# A nanobody against Enterobacter AriR

Target, the two-component-system connector protein AriR: MSKAMTQQTYNFEALHDKGLAEHFLNAGRHLNGEAEVLGSAIRCILLTGDNLSNKEIILQLIHALEITEEPEACDVIRNTLEIVVGFTRDDI

Starting nanobody: EVQLVESGGGLVQAGGSLRLSCAASGSDVNFVWERWYRQAPGKQRELVASIVGESKLYYVDSVKGRFTISRDNAENTLYLQMNSLKPEDTAVYYCWDLDVNGDVNAYWGQGTQVTVSS

Here is the predicted structure of the unmutated complex.
């Protein structure tokens, strides 16, 4: 039960964007900090009862970045934001 | 429909200054992440500077202390003030904006040429 319970803590299977979910599930230890940041954003959205969408995740990450002062933590949040925006549809 | 138009590029001597502008036209927008990129001939496009949210700034090391990103909310315009320009700053500069008014959409400008002569 140990490893499966740890991965379930992040709730990546709750994401509607399956490409985003697979990216983090497949990345393993290379995105440990980013996975923790994404998981925290997901938990915040679910606890407020809002719909879990890439837009809500983006907004949560922007807020997190604005209130975070530690440079290394900002880098992790910024990289997480980059990944999520990359999986969100971009139109020209 | 949103369009981004860069301006302010040109030819300048090394050590000089330029101010780039990126004006958004069209419908109501809510830009939450704004960036300047540049692409030199034969090279990949690279990030230069960005603003996340209201005031979270980032600069690539090669431009820190020389370039300043800012925005004018009243004019809905993003700026890049470029001081102490060097020949290696020669590139086409592009703005990029992420809009969250409604759906999430990213927009690119067409680019403005900056040429720094030695």
């Amino acid at each position: 039960m140990s490893k499966a319970m740890t991965q379930q803590t992040y709730n990546f299977e709750a994401l509607h964007d399956k490409g985003l979910a697979e990216h983090f599930l497949n990345a393993g230890r290379h995105l440990n900090g980013e996975a923790e940041v994404l998981g925290s954003a997901i938990r915040c959205i679910l606890l407020t009862g809002d719909n879990l969408s890439n837009k809500e995740i983006i907004l949560q990450l922007i807020h997190a970045l604005e209130i975070t002062e530690e440079p290394e933590a900002c880098d992790v949040i910024r990289n997480t934001l980059e990944i999520v925006v990359g999986f969100t549809r971009d139109d020209i | 429909e949103v369009q981004l138009v860069e301006s302010g590029g040109g030819l300048v001597q090394a050590g000089g200054s330029l101010r780039l502008s990126c004006a958004a036209s069209g419908s109501d927008v809510n830009f939450v992440w704004e960036r300047w990129y540049r692409q030199a001939p034969g090279k990949q496009r690279e990030l230069v500077a960005s603003i996340v949210g209201e005031s979270k700034l980032y600069y690539v090391d090669s431009v820190k202390g020389r370039f300043t990103i800012s925005r004018d909310n009243a004019e809905n315009t993003l700026y890049l003030q470029m001081n102490s320009l060097k020949p290696e700053d020669t590139a086409v500069y592009y703005c990029w904006d992420l809009d969250v008014n409604g759906d999430v959409n990213a927009y690119w400008g067409q680019g403005t040429q900056v040429t720094v002569s030695s």

The site is a largely helical surface of AriR, where hydrophobic Ile58, Ile62, Leu65, Leu81 and Val85 lie among charged Lys55, Glu66, Arg78 and Glu82. The target's tail, including Arg89, Asp90 and Asp91, runs along one edge. Nanobody residues are numbered sequentially, not by an antibody scheme.

Every structure and outcome here is computed, and none is measured. Each variant is built on and compared with the working design, the best one so far.

## The helical face

Q: The nanobody's Val52, in CDR2, rests against target Ile62 and Leu65. Does threonine in place of Val52 improve predicted binding?

A: Yes, predicted binding goes up, and this becomes the working design. Threonine keeps both contacts. It has valine's branched shape with an added hydroxyl, but the unchanged contacts do not explain the gain.

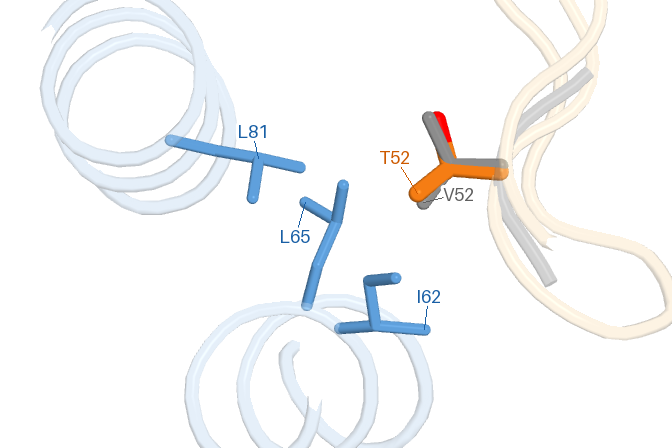
Threonine in place of Val52 beside target Ile62, Leu65 and Leu81, with the old side chain gray, the new one orange and target residues blue. Here and below, any dashes link polar atoms that lie close in one sampled model; the discussion ignores those that don't recur across predictions.

Q: The nanobody's Trp33, in CDR1, covers target Leu81, Glu82 and Val85. With lysine in place of Trp33, has modelled binding improved?

A: No, it has declined sharply, and no reliable binding arrangement emerges. Lysine could in principle pair with Glu82, but a thin, charged chain probably cannot replace a broad ring over hydrophobic residues.

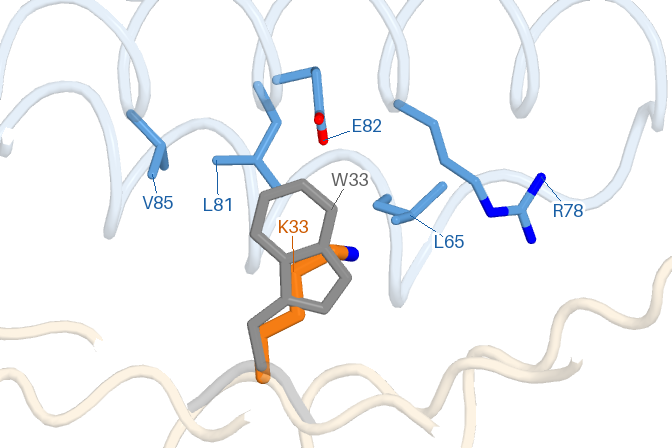
Lysine in place of Trp33, overlaid on the working design's pose, near target Leu81, Glu82 and Val85.

Q: The nanobody's Tyr58, in CDR2, lies against target Arg78. True or false: phenylalanine in place of Tyr58 strengthens predicted binding.

A: False; predicted binding weakens. The ring still meets Arg78, so the contacts leave the loss unexplained. The missing hydroxyl may suit these polar surroundings.

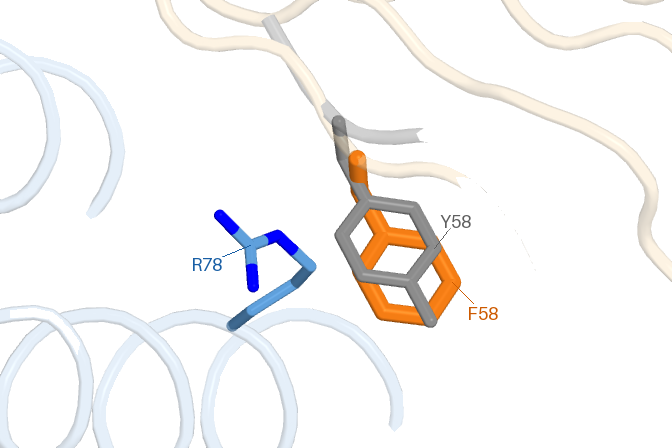
Phenylalanine in place of Tyr58 beside target Arg78.

Q: The nanobody's Leu98, in CDR3, touches target Val85. Would proline in place of Leu98 be expected to outcompete the working design?

A: No, it is predicted to lose badly, and the complex becomes uncertain. Proline shortens the hydrophobic reach and removes a backbone NH, which may distort the base of CDR3.

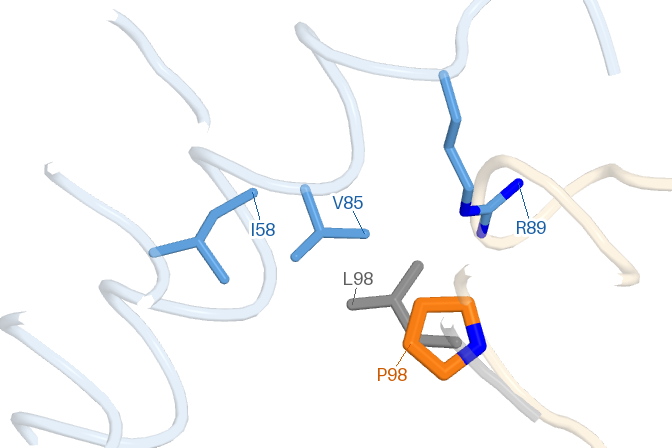
Proline in place of Leu98, overlaid on the working design's pose, near target Ile58, Val85 and Arg89.

Q: The nanobody's Gly53, in CDR2, only grazes target Ile62 and Glu66. What is the likely effect of proline in place of Gly53?

A: A large predicted loss. Proline reaches Ile62 and Leu65, but the nanobody shifts. Its Thr52 leaves those residues for Arg78, its Val32 loses Ile62, and its Glu54 meets Leu65 and forms a salt bridge with Arg78. The rigid ring probably forces a poorer fit despite the new contacts.

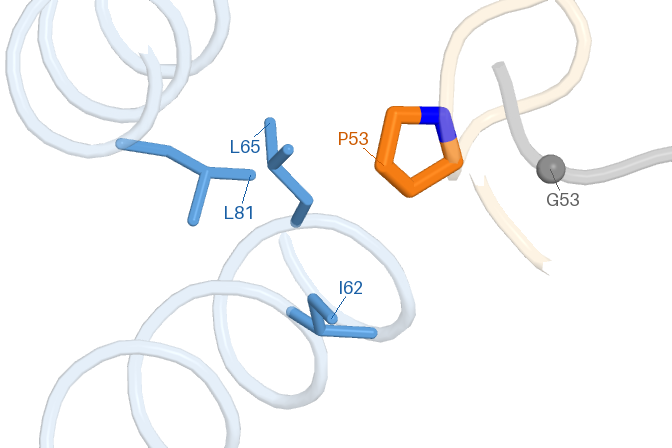
Proline in place of Gly53 near target Ile62, Leu65 and Leu81, with the working design overlaid on the variant's pose.

Q: The nanobody's Trp33 spans target Leu81, Glu82 and Val85. With serine in place of Trp33, is it predicted to bind less well?

A: Yes, far less well, with no dependable placement on the target. A small neutral residue fares as poorly as lysine, which suggests that losing the large aromatic surface is the problem.

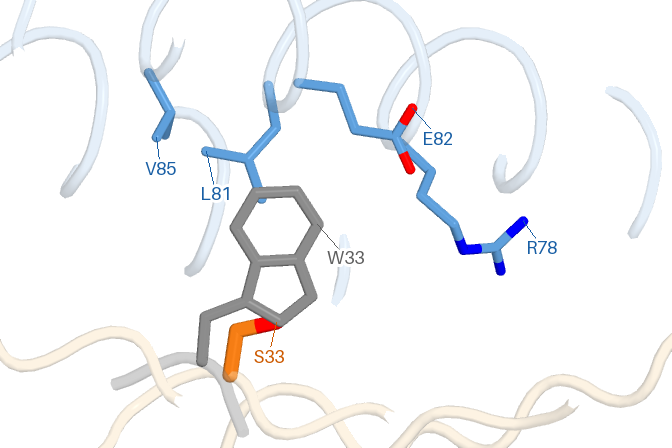
Serine in place of Trp33 near target Arg78, Leu81, Glu82 and Val85.

## CDR3 and the target's tail

Q: The nanobody's Val104 sits among target Lys55, Ile58 and Thr88. Does phenylalanine in place of Val104 improve predicted binding?

A: No, predicted binding is far worse, and the docking is unresolved. The space probably fits a compact side chain but not a ring. Crowding could also disturb the hydrogen bonds from the backbone of nanobody Val100 and Gly102 to Lys55.

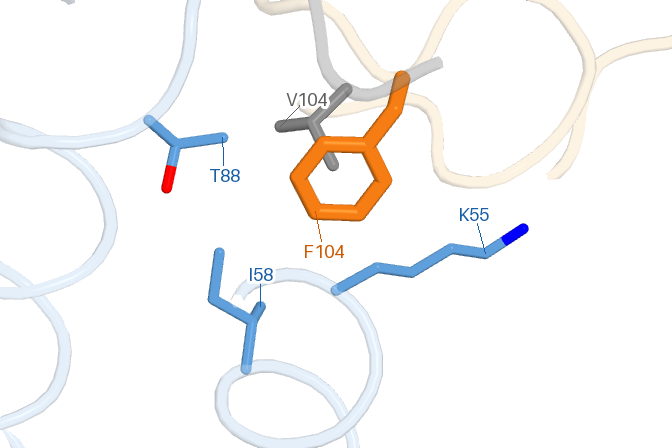
Phenylalanine in place of Val104 near target Lys55, Ile58 and Thr88.

Q: The nanobody's Asn105 has no lasting contact with the target. With glutamine in place of Asn105, has modelled binding improved?

A: No, it is on a par, and Asn105 stays. The longer side chain hydrogen-bonds to target Arg89, but an exposed bond may be worth little more than the bonds to water it replaces.

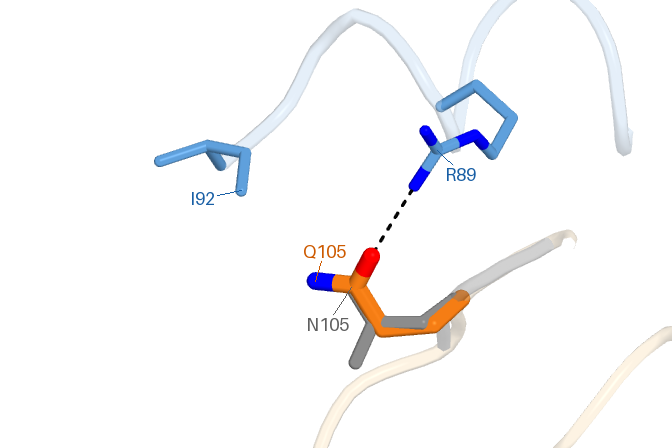
Glutamine in place of Asn105 near target Arg89 and Ile92.

## CDR1, CDR2 and the target's glutamates

Q: The nanobody's Val29, in CDR1, makes no persistent target contact. True or false: leucine in place of Val29 strengthens predicted binding.

A: True, predicted binding improves, and Leu29 is carried forward. It makes no steady contact either, but other nanobody residues adjust. Trp33 gains target Ile62, and Thr52 now touches and hydrogen-bonds to Glu66. Meanwhile Val32 loses Ile62, Thr52 loses Leu65 and Ala106 loses Arg89. Leucine may act indirectly, by changing how the loops sit.

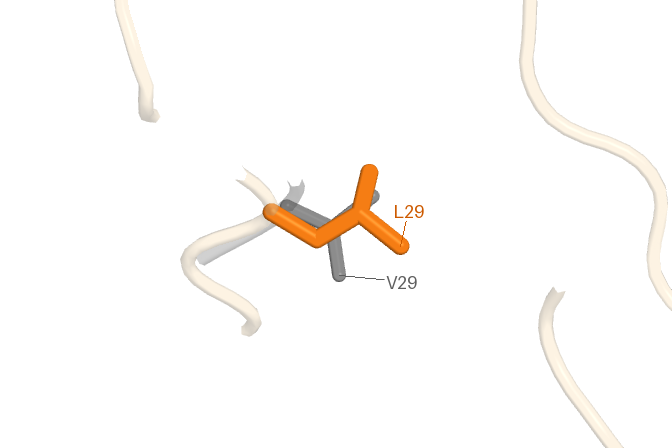
Leucine in place of Val29, with no target residue close enough to draw.

Q: The nanobody's Glu54, in CDR2, lies against target Glu66 and hydrogen-bonds to it through the backbone. Would lysine in place of Glu54 be expected to outcompete the working design?

A: Plausibly not; they look evenly matched, and the mutation is set aside. Both contacts persist. Reversing the charge beside an acid sounds helpful, but the hydrogen bond uses the backbone, which either residue can supply.

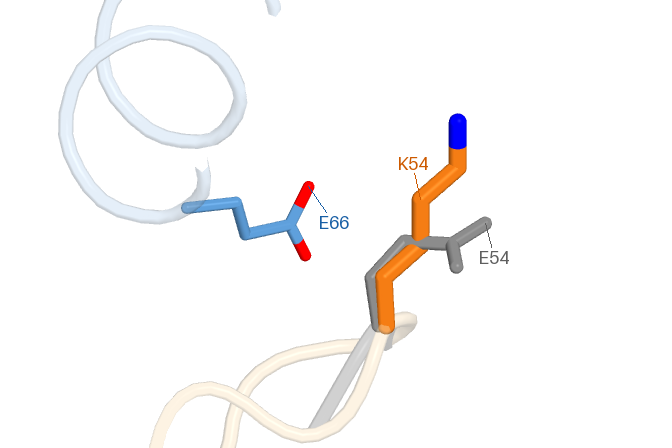
Lysine in place of Glu54 beside target Glu66.

Q: The nanobody's Arg35 forms a salt bridge with target Glu82, its Gly53 and Glu54 make backbone hydrogen bonds to Glu66, and its Ala106 brushes Asp90 and Asp91. What is the likely effect of combining lysine in place of Arg35, alanine in place of Gly53, lysine in place of Glu54 and serine in place of Ala106?

A: A predicted gain, and all four enter the working design. Lys35 keeps the salt bridge, Ala53 and Lys54 keep the backbone bonds, and Ser106 skims Asp91. Such similar contacts do not explain the gain, and no single mutation can take the credit. Lys54 alone made no real difference.

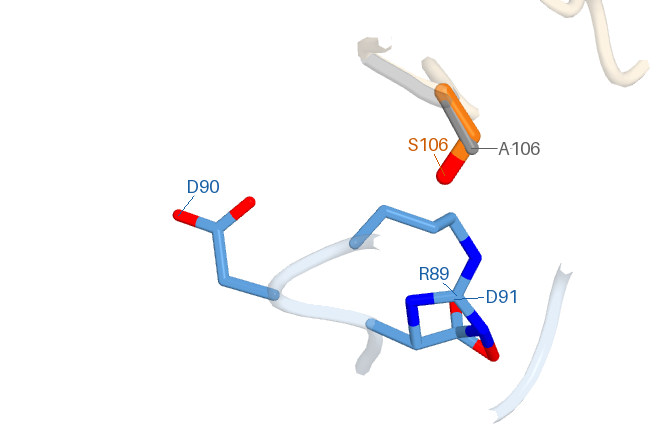
Serine in place of Ala106 near target Arg89, Asp90 and Asp91.

## The rim and center of the site

Q: The nanobody's Asn105 now just reaches target Asp90. With tyrosine in place of Asn105, is it predicted to bind less well?

A: No, about as well, and the working design stands. Tyrosine only brushes Asp91, so its ring seems to find little to cover.

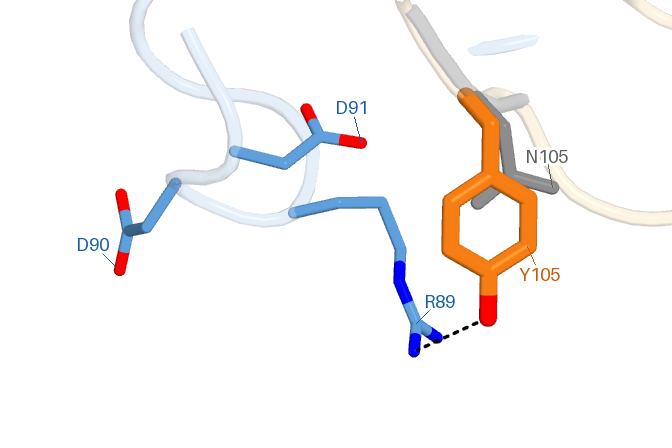
Tyrosine in place of Asn105 near target Arg89, Asp90 and Asp91.

Q: The nanobody's Tyr58 rests on target Arg78. Does proline in place of Tyr58 improve predicted binding?

A: No, predicted binding is worse. Proline has no stable target contact, although nanobody Tyr59 now meets Arg78. Ala53 also loses its bond to target Glu66, and Lys56 its contact with Leu65, suggesting a disturbance across CDR2.

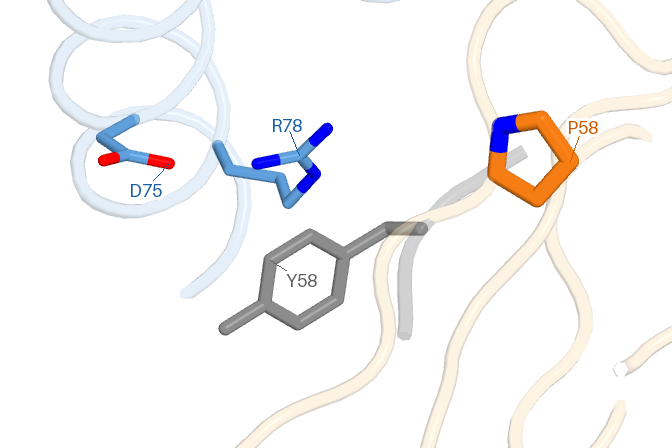
Proline in place of Tyr58 near target Asp75 and Arg78.

Q: The nanobody's Ser106, in CDR3, lightly touches target Asp91. With alanine in place of Ser106, has modelled binding improved?

A: No, it is on a par, and Ser106 stays. Alanine makes no lasting contact. Since this reversal costs little, serine probably did not drive the four-mutation gain.

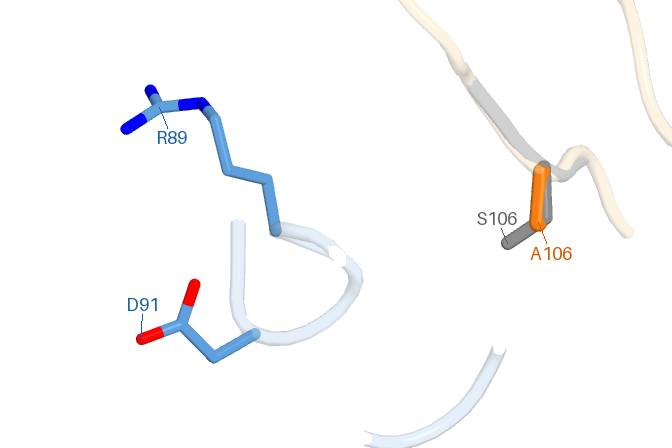
Alanine in place of Ser106 near target Arg89 and Asp91.

Q: The nanobody's Lys35 pairs with target Glu82, Ala53 bonds to Glu66, Tyr58 meets Arg78 and Ser106 skims Asp91. True or false: glycine in place of Lys35, methionine in place of Ala53, asparagine in place of Tyr58 and threonine in place of Ser106 together strengthen predicted binding.

A: False; predicted binding weakens. The salt bridge disappears and Met53 only grazes Glu66, while nanobody Trp33 loses Ile62 and Trp96 loses Val85. In exchange, Asn58 hydrogen-bonds to Asp75 and Arg78, Thr106 meets Arg89, Leu47 reaches Arg78 and Glu82, and Lys56 bonds to the Leu65 backbone. These gains apparently cannot offset the central losses, though no one mutation can be blamed.

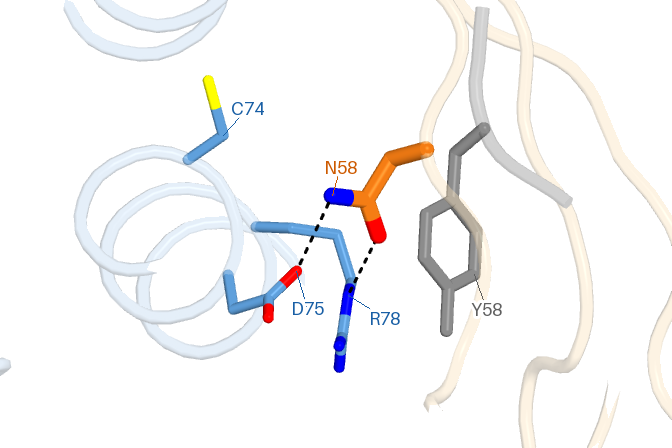
Asparagine in place of Tyr58 near target Cys74, Asp75 and Arg78.

Q: The nanobody's Trp96, at the base of CDR3, presses on target Val85. Would leucine in place of Trp96 be expected to outcompete the working design?

A: No, it is predicted to lose by a wide margin, with no convincing complex. Leucine is hydrophobic too, so the ring's size and shape probably matter, either to reach Val85 or to support neighboring side chains.

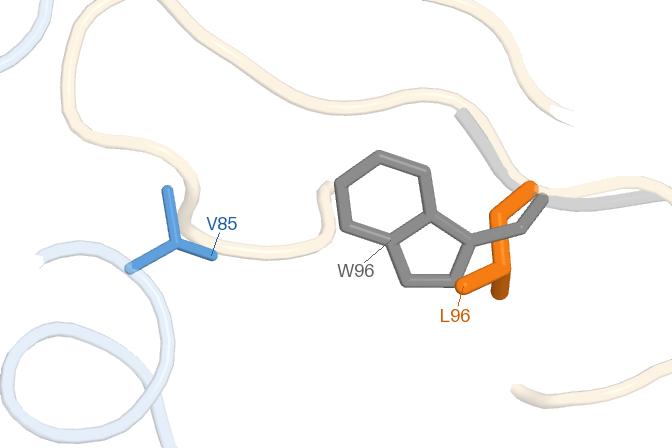
Leucine in place of Trp96, overlaid on the working design's pose, near target Val85.

Q: The nanobody's Thr52 touches target Ile62 and bonds to Glu66, Lys54 also bonds to Glu66, Tyr58 meets Arg78 and Leu98 meets Val85. What is the likely effect of combining lysine in place of Thr52, aspartate in place of Lys54, arginine in place of Tyr58 and proline in place of Leu98?

A: A large predicted loss, with no trustworthy arrangement. Pro98 alone had a similar effect on an earlier design and may be sufficient. Placing like charges near Glu66 and Arg78 could add to it, but this variant cannot show that.

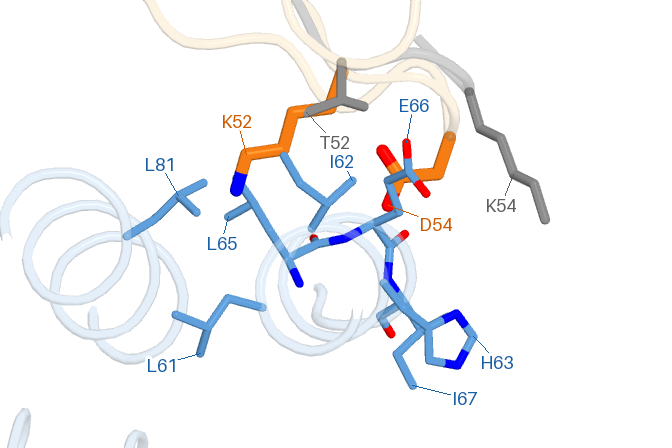
Lysine in place of Thr52 and aspartate in place of Lys54, overlaid on the working design's pose, near target Ile62, Leu65 and Glu66.

Q: The nanobody's Asn105 makes glancing contact with target Asp90. With threonine in place of Asn105, is it predicted to bind less well?

A: No, about as well, and Asn105 stays. Threonine settles against Asp90, yet it changes as little as glutamine and tyrosine did, suggesting a tolerant position on the rim.

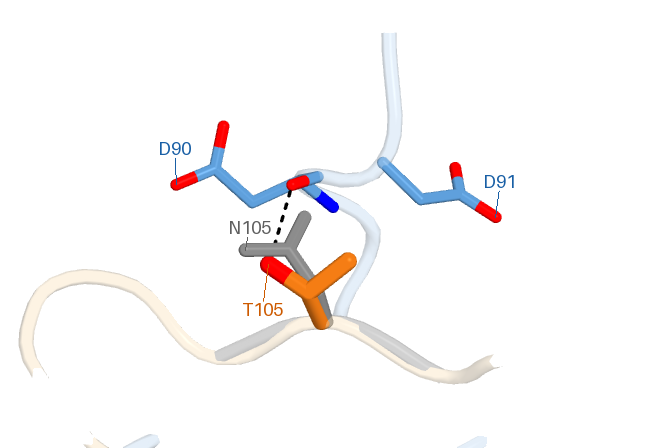
Threonine in place of Asn105 near target Asp90 and Asp91.

## What AriR asks of a binder

The best design carries Leu29, Lys35, Thr52, Ala53, Lys54 and Ser106. Its interface is modelled with confidence, and its predicted binding is far better than the starting nanobody's.

Final nanobody: EVQLVESGGGLVQAGGSLRLSCAASGSDLNFVWEKWYRQAPGKQRELVASITAKSKLYYVDSVKGRFTISRDNAENTLYLQMNSLKPEDTAVYYCWDLDVNGDVNSYWGQGTQVTVSS

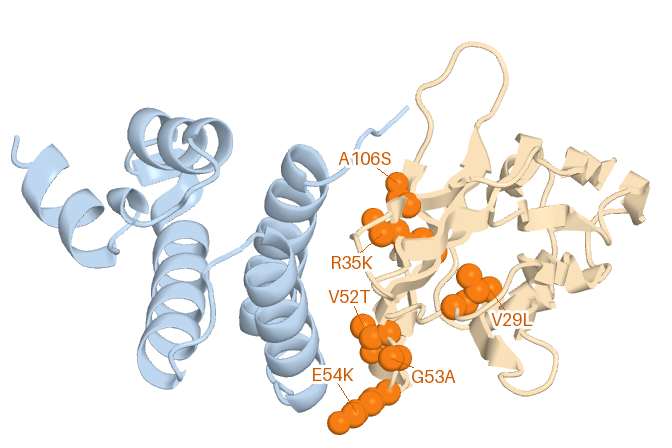
The final complex, with the target pale blue, the nanobody pale orange and side chains that differ from the start as orange spheres.

The predictions favor a hydrophobic center. The nanobody's Trp33 spreads over target Ile62, Arg78, Leu81, Glu82 and Val85, while its Trp96 and Leu98 close around Val85. Its compact Val104 fits against Lys55, Ile58 and Thr88.

Around that center, the favored design has a positive side chain at nanobody position 35 for target Glu82, and tyrosine at 58 for Arg78. Thr52 and the backbone at 53 and 54 hydrogen-bond to Glu66, the CDR3 backbone bonds to Lys55, and Lys56 bonds to the backbone of Thr68. Leucine at 29 appears to help from outside the interface.

The predictions argue against replacing either tryptophan with a smaller residue, putting a bulky ring at 104, removing the hydroxyl at 58, or placing proline at 53, 58 or 98. Swapping the charge at 54 or adjusting the contacts of 105 and 106 with the target's tail makes little predicted difference.